Researcher: The target is an inclusion body protein from Bacteroidota, possibly a single domain of it.

Target sequence: MSSVKTVMLAAASTPQTQIGIALDTAYLESLPPGTQPSTGIYMIDNRAQLGSKNEGQMELSTVCFAGDRVGWYLVPIDPTRGDTVQITGFNVSSGNVFAGSSGYPQPTTNLAYWIGRAVNAGSQTYQVQILLTDSSGSKYFINWDPYITCK

Starting minibinder sequence: MSLKELIKKFKVLIQFYEFLMNVIDSSDDEKYDKKRFKAFGPILEKMVKSLLKALKENEDDEEVQKEIKELDKILDKLYKLKQKFKNQ

Here is the predicted structure of the unmutated complex.
């Protein structure tokens, strides 16, 4: 059984700006329905040298360049729980960084990661939308609003 | 979780590890590497230890043995990075 080379680093068109998201699914699935999490979501990027802030936090503030492909990779912290995690979408309407069909984040083949394009300079929040499905089939819809600054 | 599913989780973890190592241990600016390791190193260690514990329940399988060795190498690298940034 071989690993598919669809991880952001192995992709034919590797995103210049890469964002990793790790999820504490045990904690997130324990929250009452409708609870906005304040922890359990951990984000990191490859752009700290450009001024990214809040590395390791759910409010990661990523700095990227106009023209960058921006990739998001999502994993559970405990891969053995029998639950699944996936990005279901984004809301990018608070700004113009990801404007248009060429900028709006889209899933890649086999859902290994999502990719968008920073088409316009500017700063904005954006919303990441995810679905967690536990081993019994229960579904947990979660979103949060990190930041991006396109130079 | 079936052995087949466990091996798939291993592959995903290895891919995520490679991403993190390119981000955390970039070698061009150690202050950013240290900050990112402090933020994500403990999380990666927890991920590796959880998978390692589950794989050890299937230690008689030769593919599992290879995967255990790979995860042990990751823990050794994390230990070395811990020492590198502790002394700086």
């Amino acid at each position: 059984m071989s690993s598919v080379k669809t991880v952001m680093l192995a992709a034919a068109s590797t995103p210049q700006t890469q964002i990793g998201i790790a999820l504490d699914t045990a904690y997130l699935e324990s929250l009452p329905p409708g609870t906005q999490p304040s922890t359990g979501i951990y984000m990191i990027d490859n752009r700290a040298q450009l001024g990214s802030k809040n590395e390791g936090q759910m409010e990661l503030s990523t700095v990227c360049f106009a023209g960058d492909r921006v990739g998001w990779y999502l994993v559970p912290i405990d891969p053995t729980r029998g639950d699944t995690v996936q990005i279901t979408g984004f809301n990018v309407s608070s700004g113009n960084v990801f404007a248009g069909s060429s900028g709006y984040p889209q899933p890649t083949t086999n859902l290994a990661y999502w990719i968008g394009r920073a088409v316009n300079a500017g700063s904005q929040t954006y919303q990441v939308q995810i679905l967690l499905t536990d081993s019994s089939g229960s579904k947990y819809f979660i979103n949060w609003d990190p930041y991006i600054t396109c130079k | 979780m079936s052995l087949k599913e466990l091996i798939k989780k291993f592959k995903v973890l290895i891919q995520f590890y490679e991403f993190l190592m390119n981000v955390i241990d970039s070698s061009d600016d150690e202050k950013y590497d240290k900050k990112r390791f402090k933020a994500f190193g403990p999380i990666l260690e927890k991920m590796v230890k959880s998978l390692l514990k589950a794989l050890k329940e299937n230690e008689d399988d030769e593919e599992v043995q290879k995967e255990i060795k790979e995860l042990d190498k990751i823990l050794d690298k994390l230990y070395k990075l811990k020492q590198k940034f502790k002394n700086q």

Modeller: All structures and binding outcomes here are computational estimates, and none has been measured.

Researcher: What happens with M to Y at position 1 of the binder?

Modeller: Computed binding goes down. The binder's M1, in a loop, rests against target T80. Tyrosine touches target T80 and R81 and hydrogen-bonds to the backbone from T80 to G82. However, binder K9 loses its hydrogen bond to the backbone of target D83, and binder F19 leaves target L9. Those losses may outweigh the new bonds.

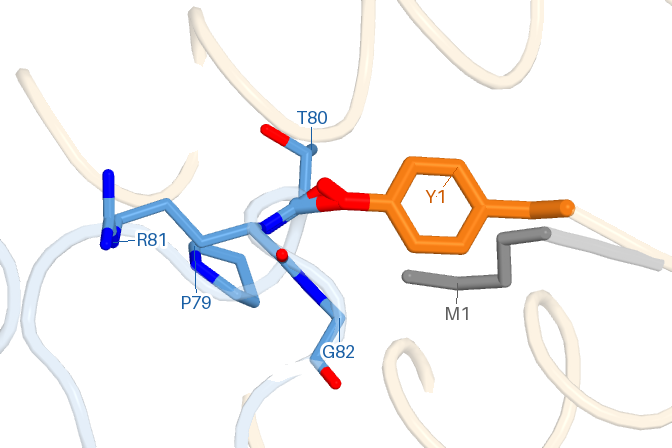
M to Y at position 1, with the old side chain gray, the new one orange, and target P79, T80, R81 and G82 blue. The close-ups each come from a single predicted structure, whose polar contacts are dashed; a bond that most other predictions lack is treated as absent in the text.

Researcher: And V to A at position 23?

Modeller: That is expected to hurt. From the binder's first helix, V23 lies against target I44, D45 and N46, whereas alanine reaches only N46. Contacts shift elsewhere, including a new hydrogen bond from binder S50 to target T80, but they apparently cannot replace the surface that valine covers.

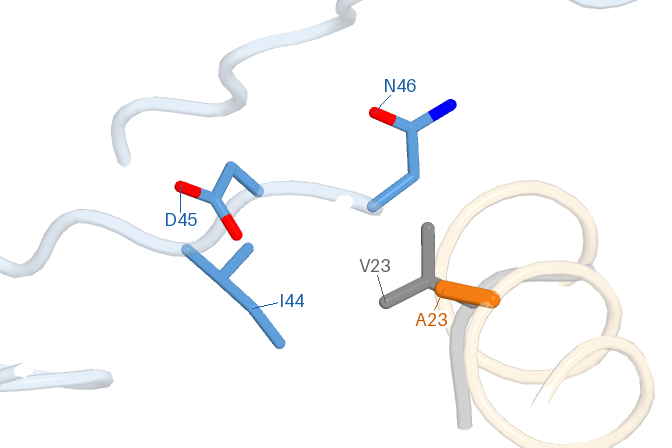
V to A at position 23, beside target I44, D45 and N46.

Researcher: What about I to V at position 24 together with A to P at position 39?

Modeller: This variant underperforms badly in silico. Binder position 24 loses its faint touch on target I44, while the proline settles against target G56. The binder shifts on the target, losing contacts with target L9, E55 and A22. Proline lacks a backbone amide hydrogen and may distort the second helix, though the two mutations' effects cannot be separated.

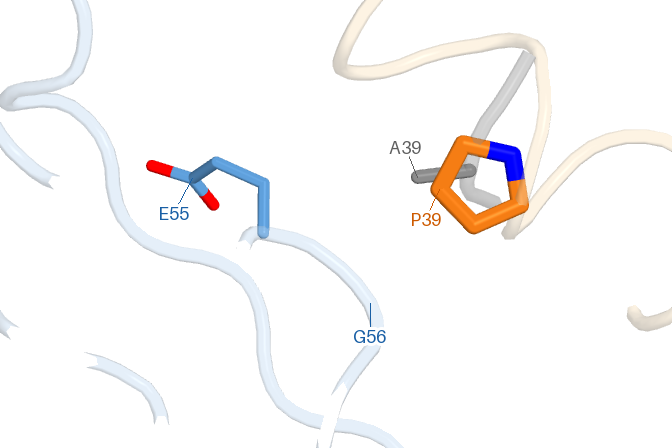
A to P at position 39, near target E55 and G56.

Researcher: How does L to F at position 20 fare?

Modeller: Computed binding is about level, so the starting design remains the running best. Either side chain reaches from the first helix to target I44, and binder F19 loses touch with target L9. The larger ring finds no new partner, which may be why it adds nothing.

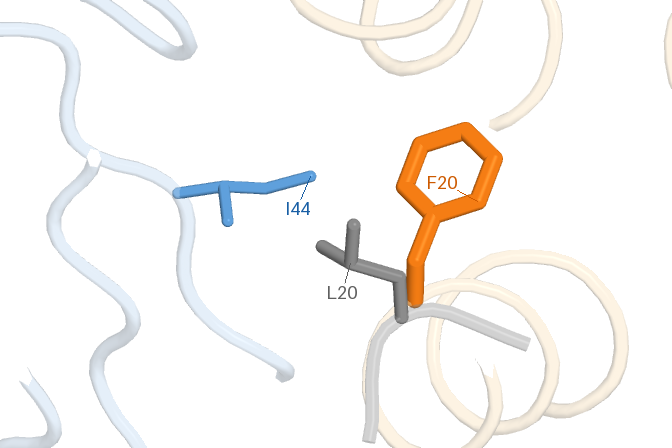
L to F at position 20, next to target I44.

Researcher: Take K to A at position 9 with D to L at position 25.

Modeller: Computed binding goes up, and this variant becomes the running best. In the first helix, alanine keeps lysine's contact with target P79 but gives up the hydrogen bond to target D83. Binder loop position 25 has no lasting target contact either way. Elsewhere, binder R36 gains a hydrogen bond to target Q49 and binder L51 meets target T80, while some other contacts lapse. The benefit may be indirect, and neither mutation can take the credit alone.

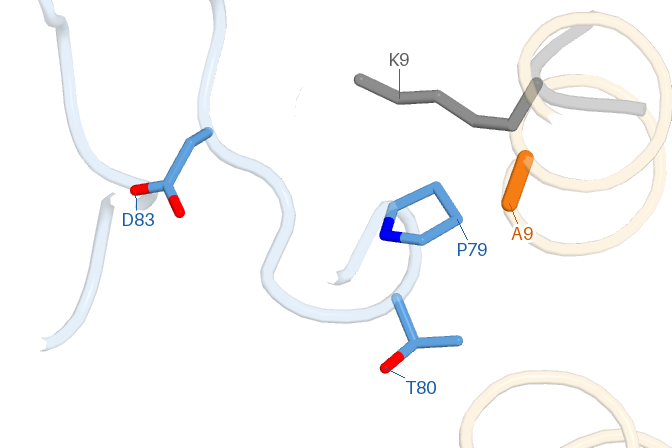
K to A at position 9, with target P79, T80 and D83.

Researcher: What does N to F at position 22 do?

Modeller: It underperforms the running best in silico. The binder's N22, in the first helix, sits against target L9, but phenylalanine only grazes target N46. Despite some contacts gained elsewhere, the change seems to swap a seated polar residue for a greasy ring with little to rest on.

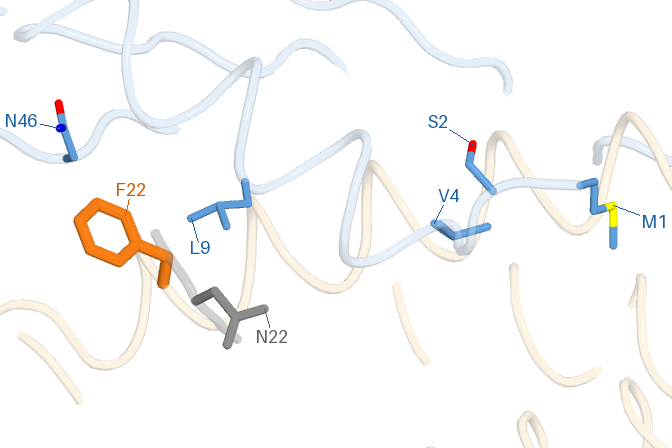
N to F at position 22, with target residues including L9 and N46.

Researcher: And K to Y at position 46?

Modeller: This mutation is expected to help, and it joins the running best. Lysine at this spot in the second helix has no stable target contact in the preceding design, while tyrosine leans on target I77. A broad aromatic face plausibly covers that hydrophobic loop residue better than a flexible, charged side chain does.

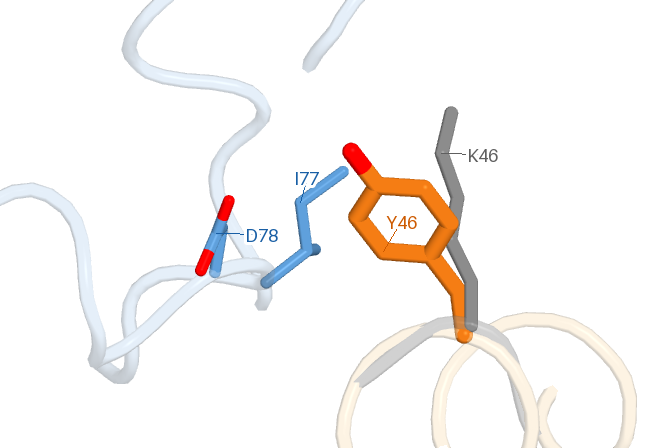
K to Y at position 46, beside target I77 and D78.

Researcher: What comes of S to L at position 27?

Modeller: Computed binding drops sharply. Neither residue in this binder loop keeps contact with the target, so the contacts do not explain it. One possibility is that the loop's shape or exposure to water suits a small polar residue.

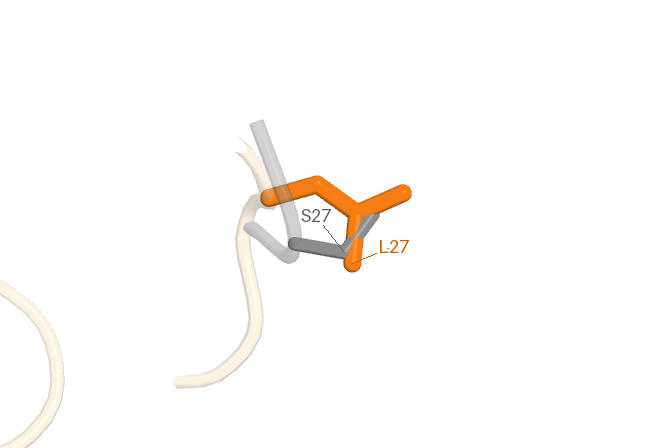
S to L at position 27, with no target residue close enough to draw.

Researcher: How about Q to Y at position 15 plus F to L at position 16?

Modeller: Together they are expected to hurt a great deal. Both sit in the binder's first helix. Position 15 trades target V7 for L9 and Y73, while position 16 keeps target V75 and adds Y73. The added contacts do not account for the decline. Leucine may fit these strands less well than a flat ring, or tyrosine may crowd them, but neither mutation is isolated here.

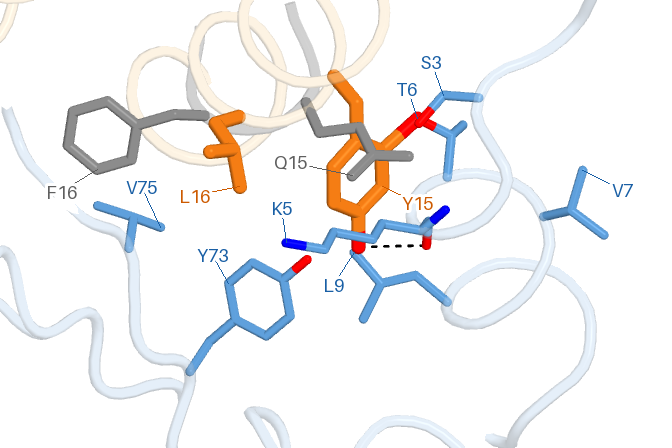
Q to Y at position 15 and F to L at position 16, with target residues including V7, L9, Y73 and V75.

Researcher: What about M to I at position 47?

Modeller: In silico, it underperforms by a wide margin. Methionine in the second helix contacts target I77, and isoleucine touches both I77 and P79, so lost contact is no explanation. Isoleucine branches close to the backbone and may fit this target loop less comfortably than pliable methionine.

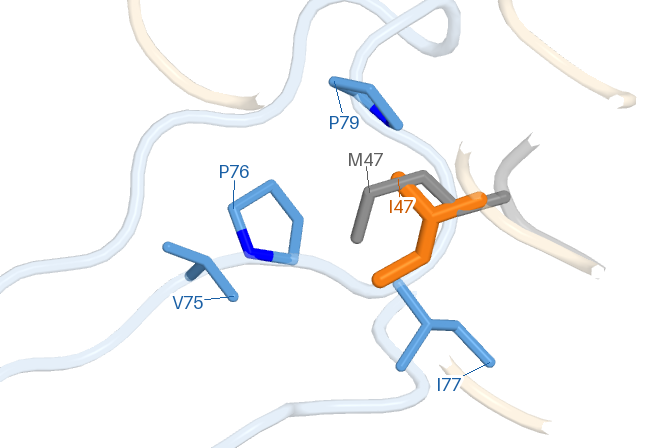
M to I at position 47, near target V75, P76, I77 and P79.

Researcher: And I to Q at position 24?

Modeller: Computed binding falls. In the running best, binder I24 nestles against target I44, D45 and N46. Glutamine holds none of these, although binder V12 picks up target V75. This suggests that isoleucine's nonpolar bulk helps seat this end of the first helix.

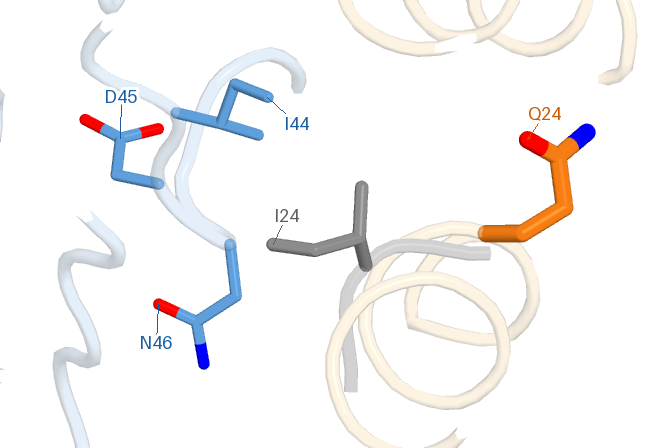
I to Q at position 24, with target I44, D45 and N46.

Researcher: How does S to V at position 50 compare?

Modeller: It outperforms the running best in silico and is carried forward. Serine in the second helix only brushes target D78 and T80, whereas valine sits against D78. Valine's side chain cannot pair with that aspartate's charge, so the gain probably reflects a closer fit against the loop.

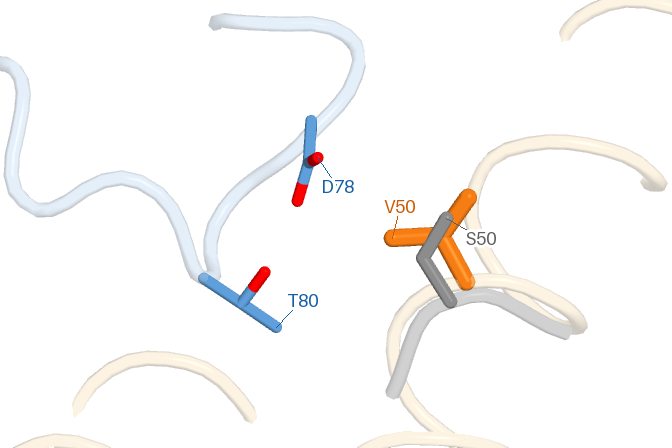
S to V at position 50, beside target D78 and T80.

Researcher: What happens with Q to D at position 15?

Modeller: Computed binding hardly moves, and the running best keeps glutamine. Binder Q15 now just skims target Y73, while aspartate contacts target S3 instead. Exchanging these polar residues seems to matter little, perhaps because they lie at the interface's edge.

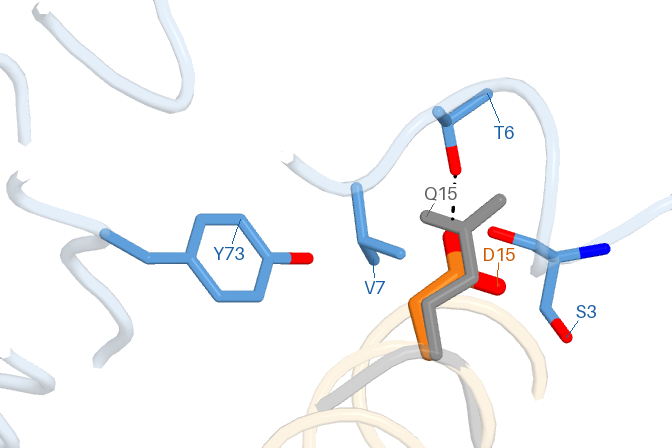
Q to D at position 15, with target S3, T6, V7 and Y73.

Researcher: Consider V to S at position 23 with M to Q at position 47.

Modeller: The pair is expected to hurt. Serine gives up valine's contacts with target I44, D45 and N46 for a hydrogen bond to target Q18. Glutamine bonds to the backbone of target P76 and I77 and touches I77 and P79, while binder V50 loses target D78. Polar groups must shed water to form such bonds, so they may not repay the lost packing. Each mutation's share is unclear.

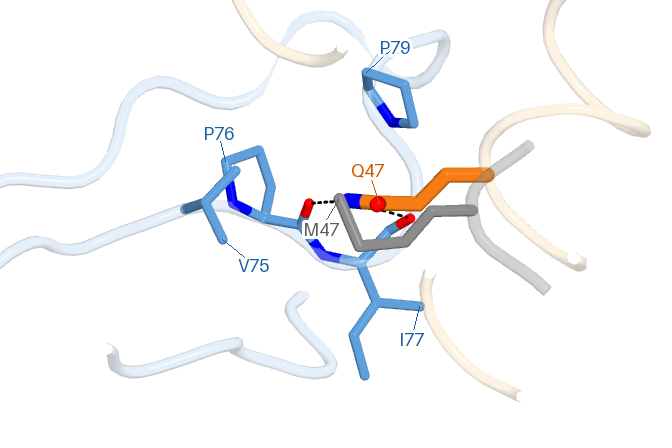
M to Q at position 47, near target V75, P76, I77 and P79.

Researcher: And V to S at position 23 with S to L at position 27?

Modeller: This combination underperforms in silico. Binder S23 again bonds to target Q18 in place of valine's contacts. Leucine rests on target Q49, which serine only grazes, and binder F16 loses target Y73. Either mutation could contribute, since alanine at 23 and leucine at 27 each lower computed binding on their own.

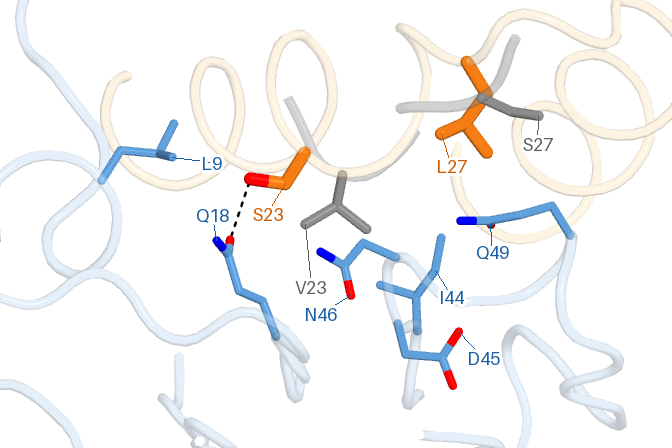
V to S at position 23 and S to L at position 27, with target residues including Q18, I44, N46 and Q49.

Researcher: What does Y to I at position 46 do?

Modeller: Computed binding goes down. Both side chains contact target I77, so simply reaching it appears insufficient. With tyrosine ahead of both lysine and isoleucine, the likely advantage is the breadth of its ring.

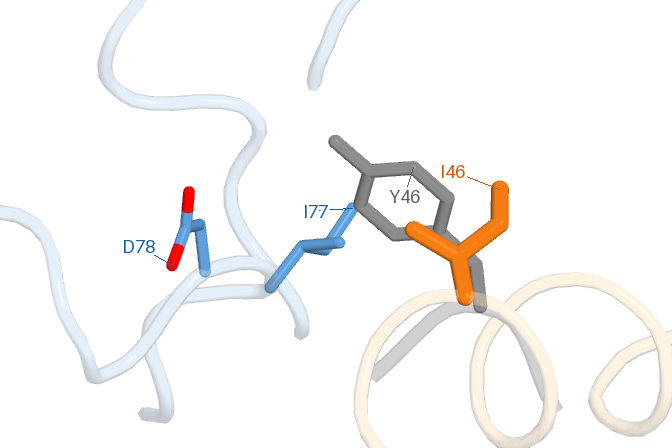
Y to I at position 46, beside target I77 and D78.

Researcher: How about F to A at position 19?

Modeller: It is expected to hurt. From the first helix, binder F19 spreads over target Q18, I19, G20 and Y73. Alanine retains only Y73, adding a hydrogen bond to it through its own backbone. Nearby binder residues gain contacts, but binder R36 loses its bond to target Q49 and binder A39 leaves target E55. Glycine has no side chain, so target G20 probably leaves room that a ring fills and alanine cannot.

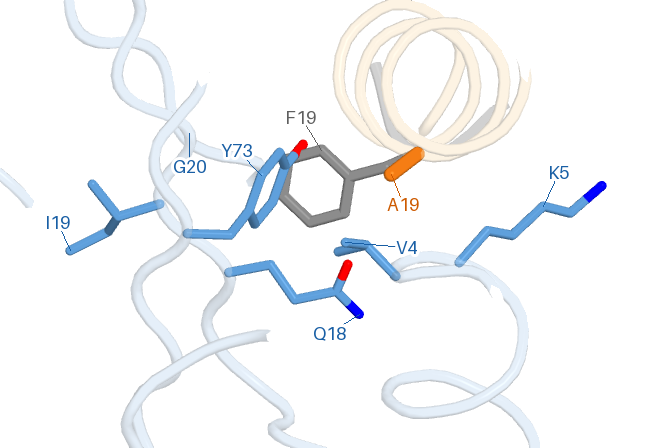
F to A at position 19, with target residues including Q18, I19, G20 and Y73.

Researcher: Which design is best overall?

Modeller: The one carrying K to A at position 9, D to L at position 25, K to Y at position 46 and S to V at position 50. It far outperforms the starting design in silico, and its interface is predicted with confidence.

Final sequence: MSLKELIKAFKVLIQFYEFLMNVILSSDDEKYDKKRFKAFGPILEYMVKVLLKALKENEDDEEVQKEIKELDKILDKLYKLKQKFKNQ

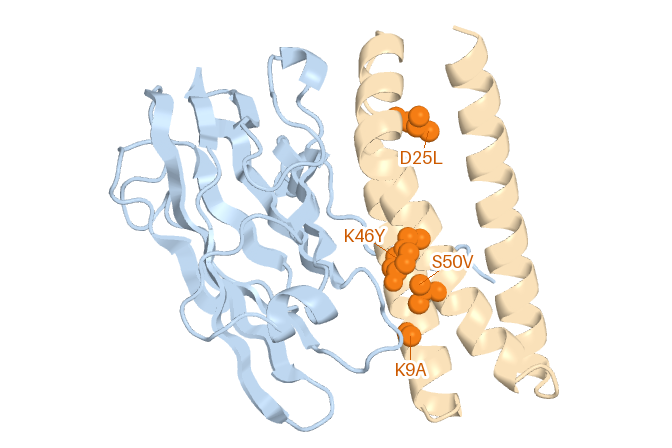
The whole final complex, with the target pale blue, the binder pale orange and the side chains that differ from the start as orange spheres.

Researcher: So what does this target want from a binder?

Modeller: The predictions favor two helices presenting a mostly hydrophobic face. On the first, they favor an aromatic ring at 19 over target Q18 to G20, with binder F16 beside it on target Y73 and V75. Nonpolar residues at 20, 23 and 24 gather around target I44: leucine or phenylalanine at 20, valine at 23 and isoleucine at 24.

On the second helix, binder F40 and I43 cover the area around target Y42, while binder Y32 and R36 meet target Q49, though no variant tests those positions. Along the target loop from I77 to T80, the predictions favor tyrosine at 46, flexible methionine at 47 and valine at 50.

They disfavor shrinking 19 or 23, glutamine at 24, isoleucine at 46 or 47, tyrosine at 1, phenylalanine at 22, leucine at 27 and possibly proline at 39. Across these variants, well-fitted nonpolar surface tends to do more for computed binding than extra hydrogen bonds gained at its expense.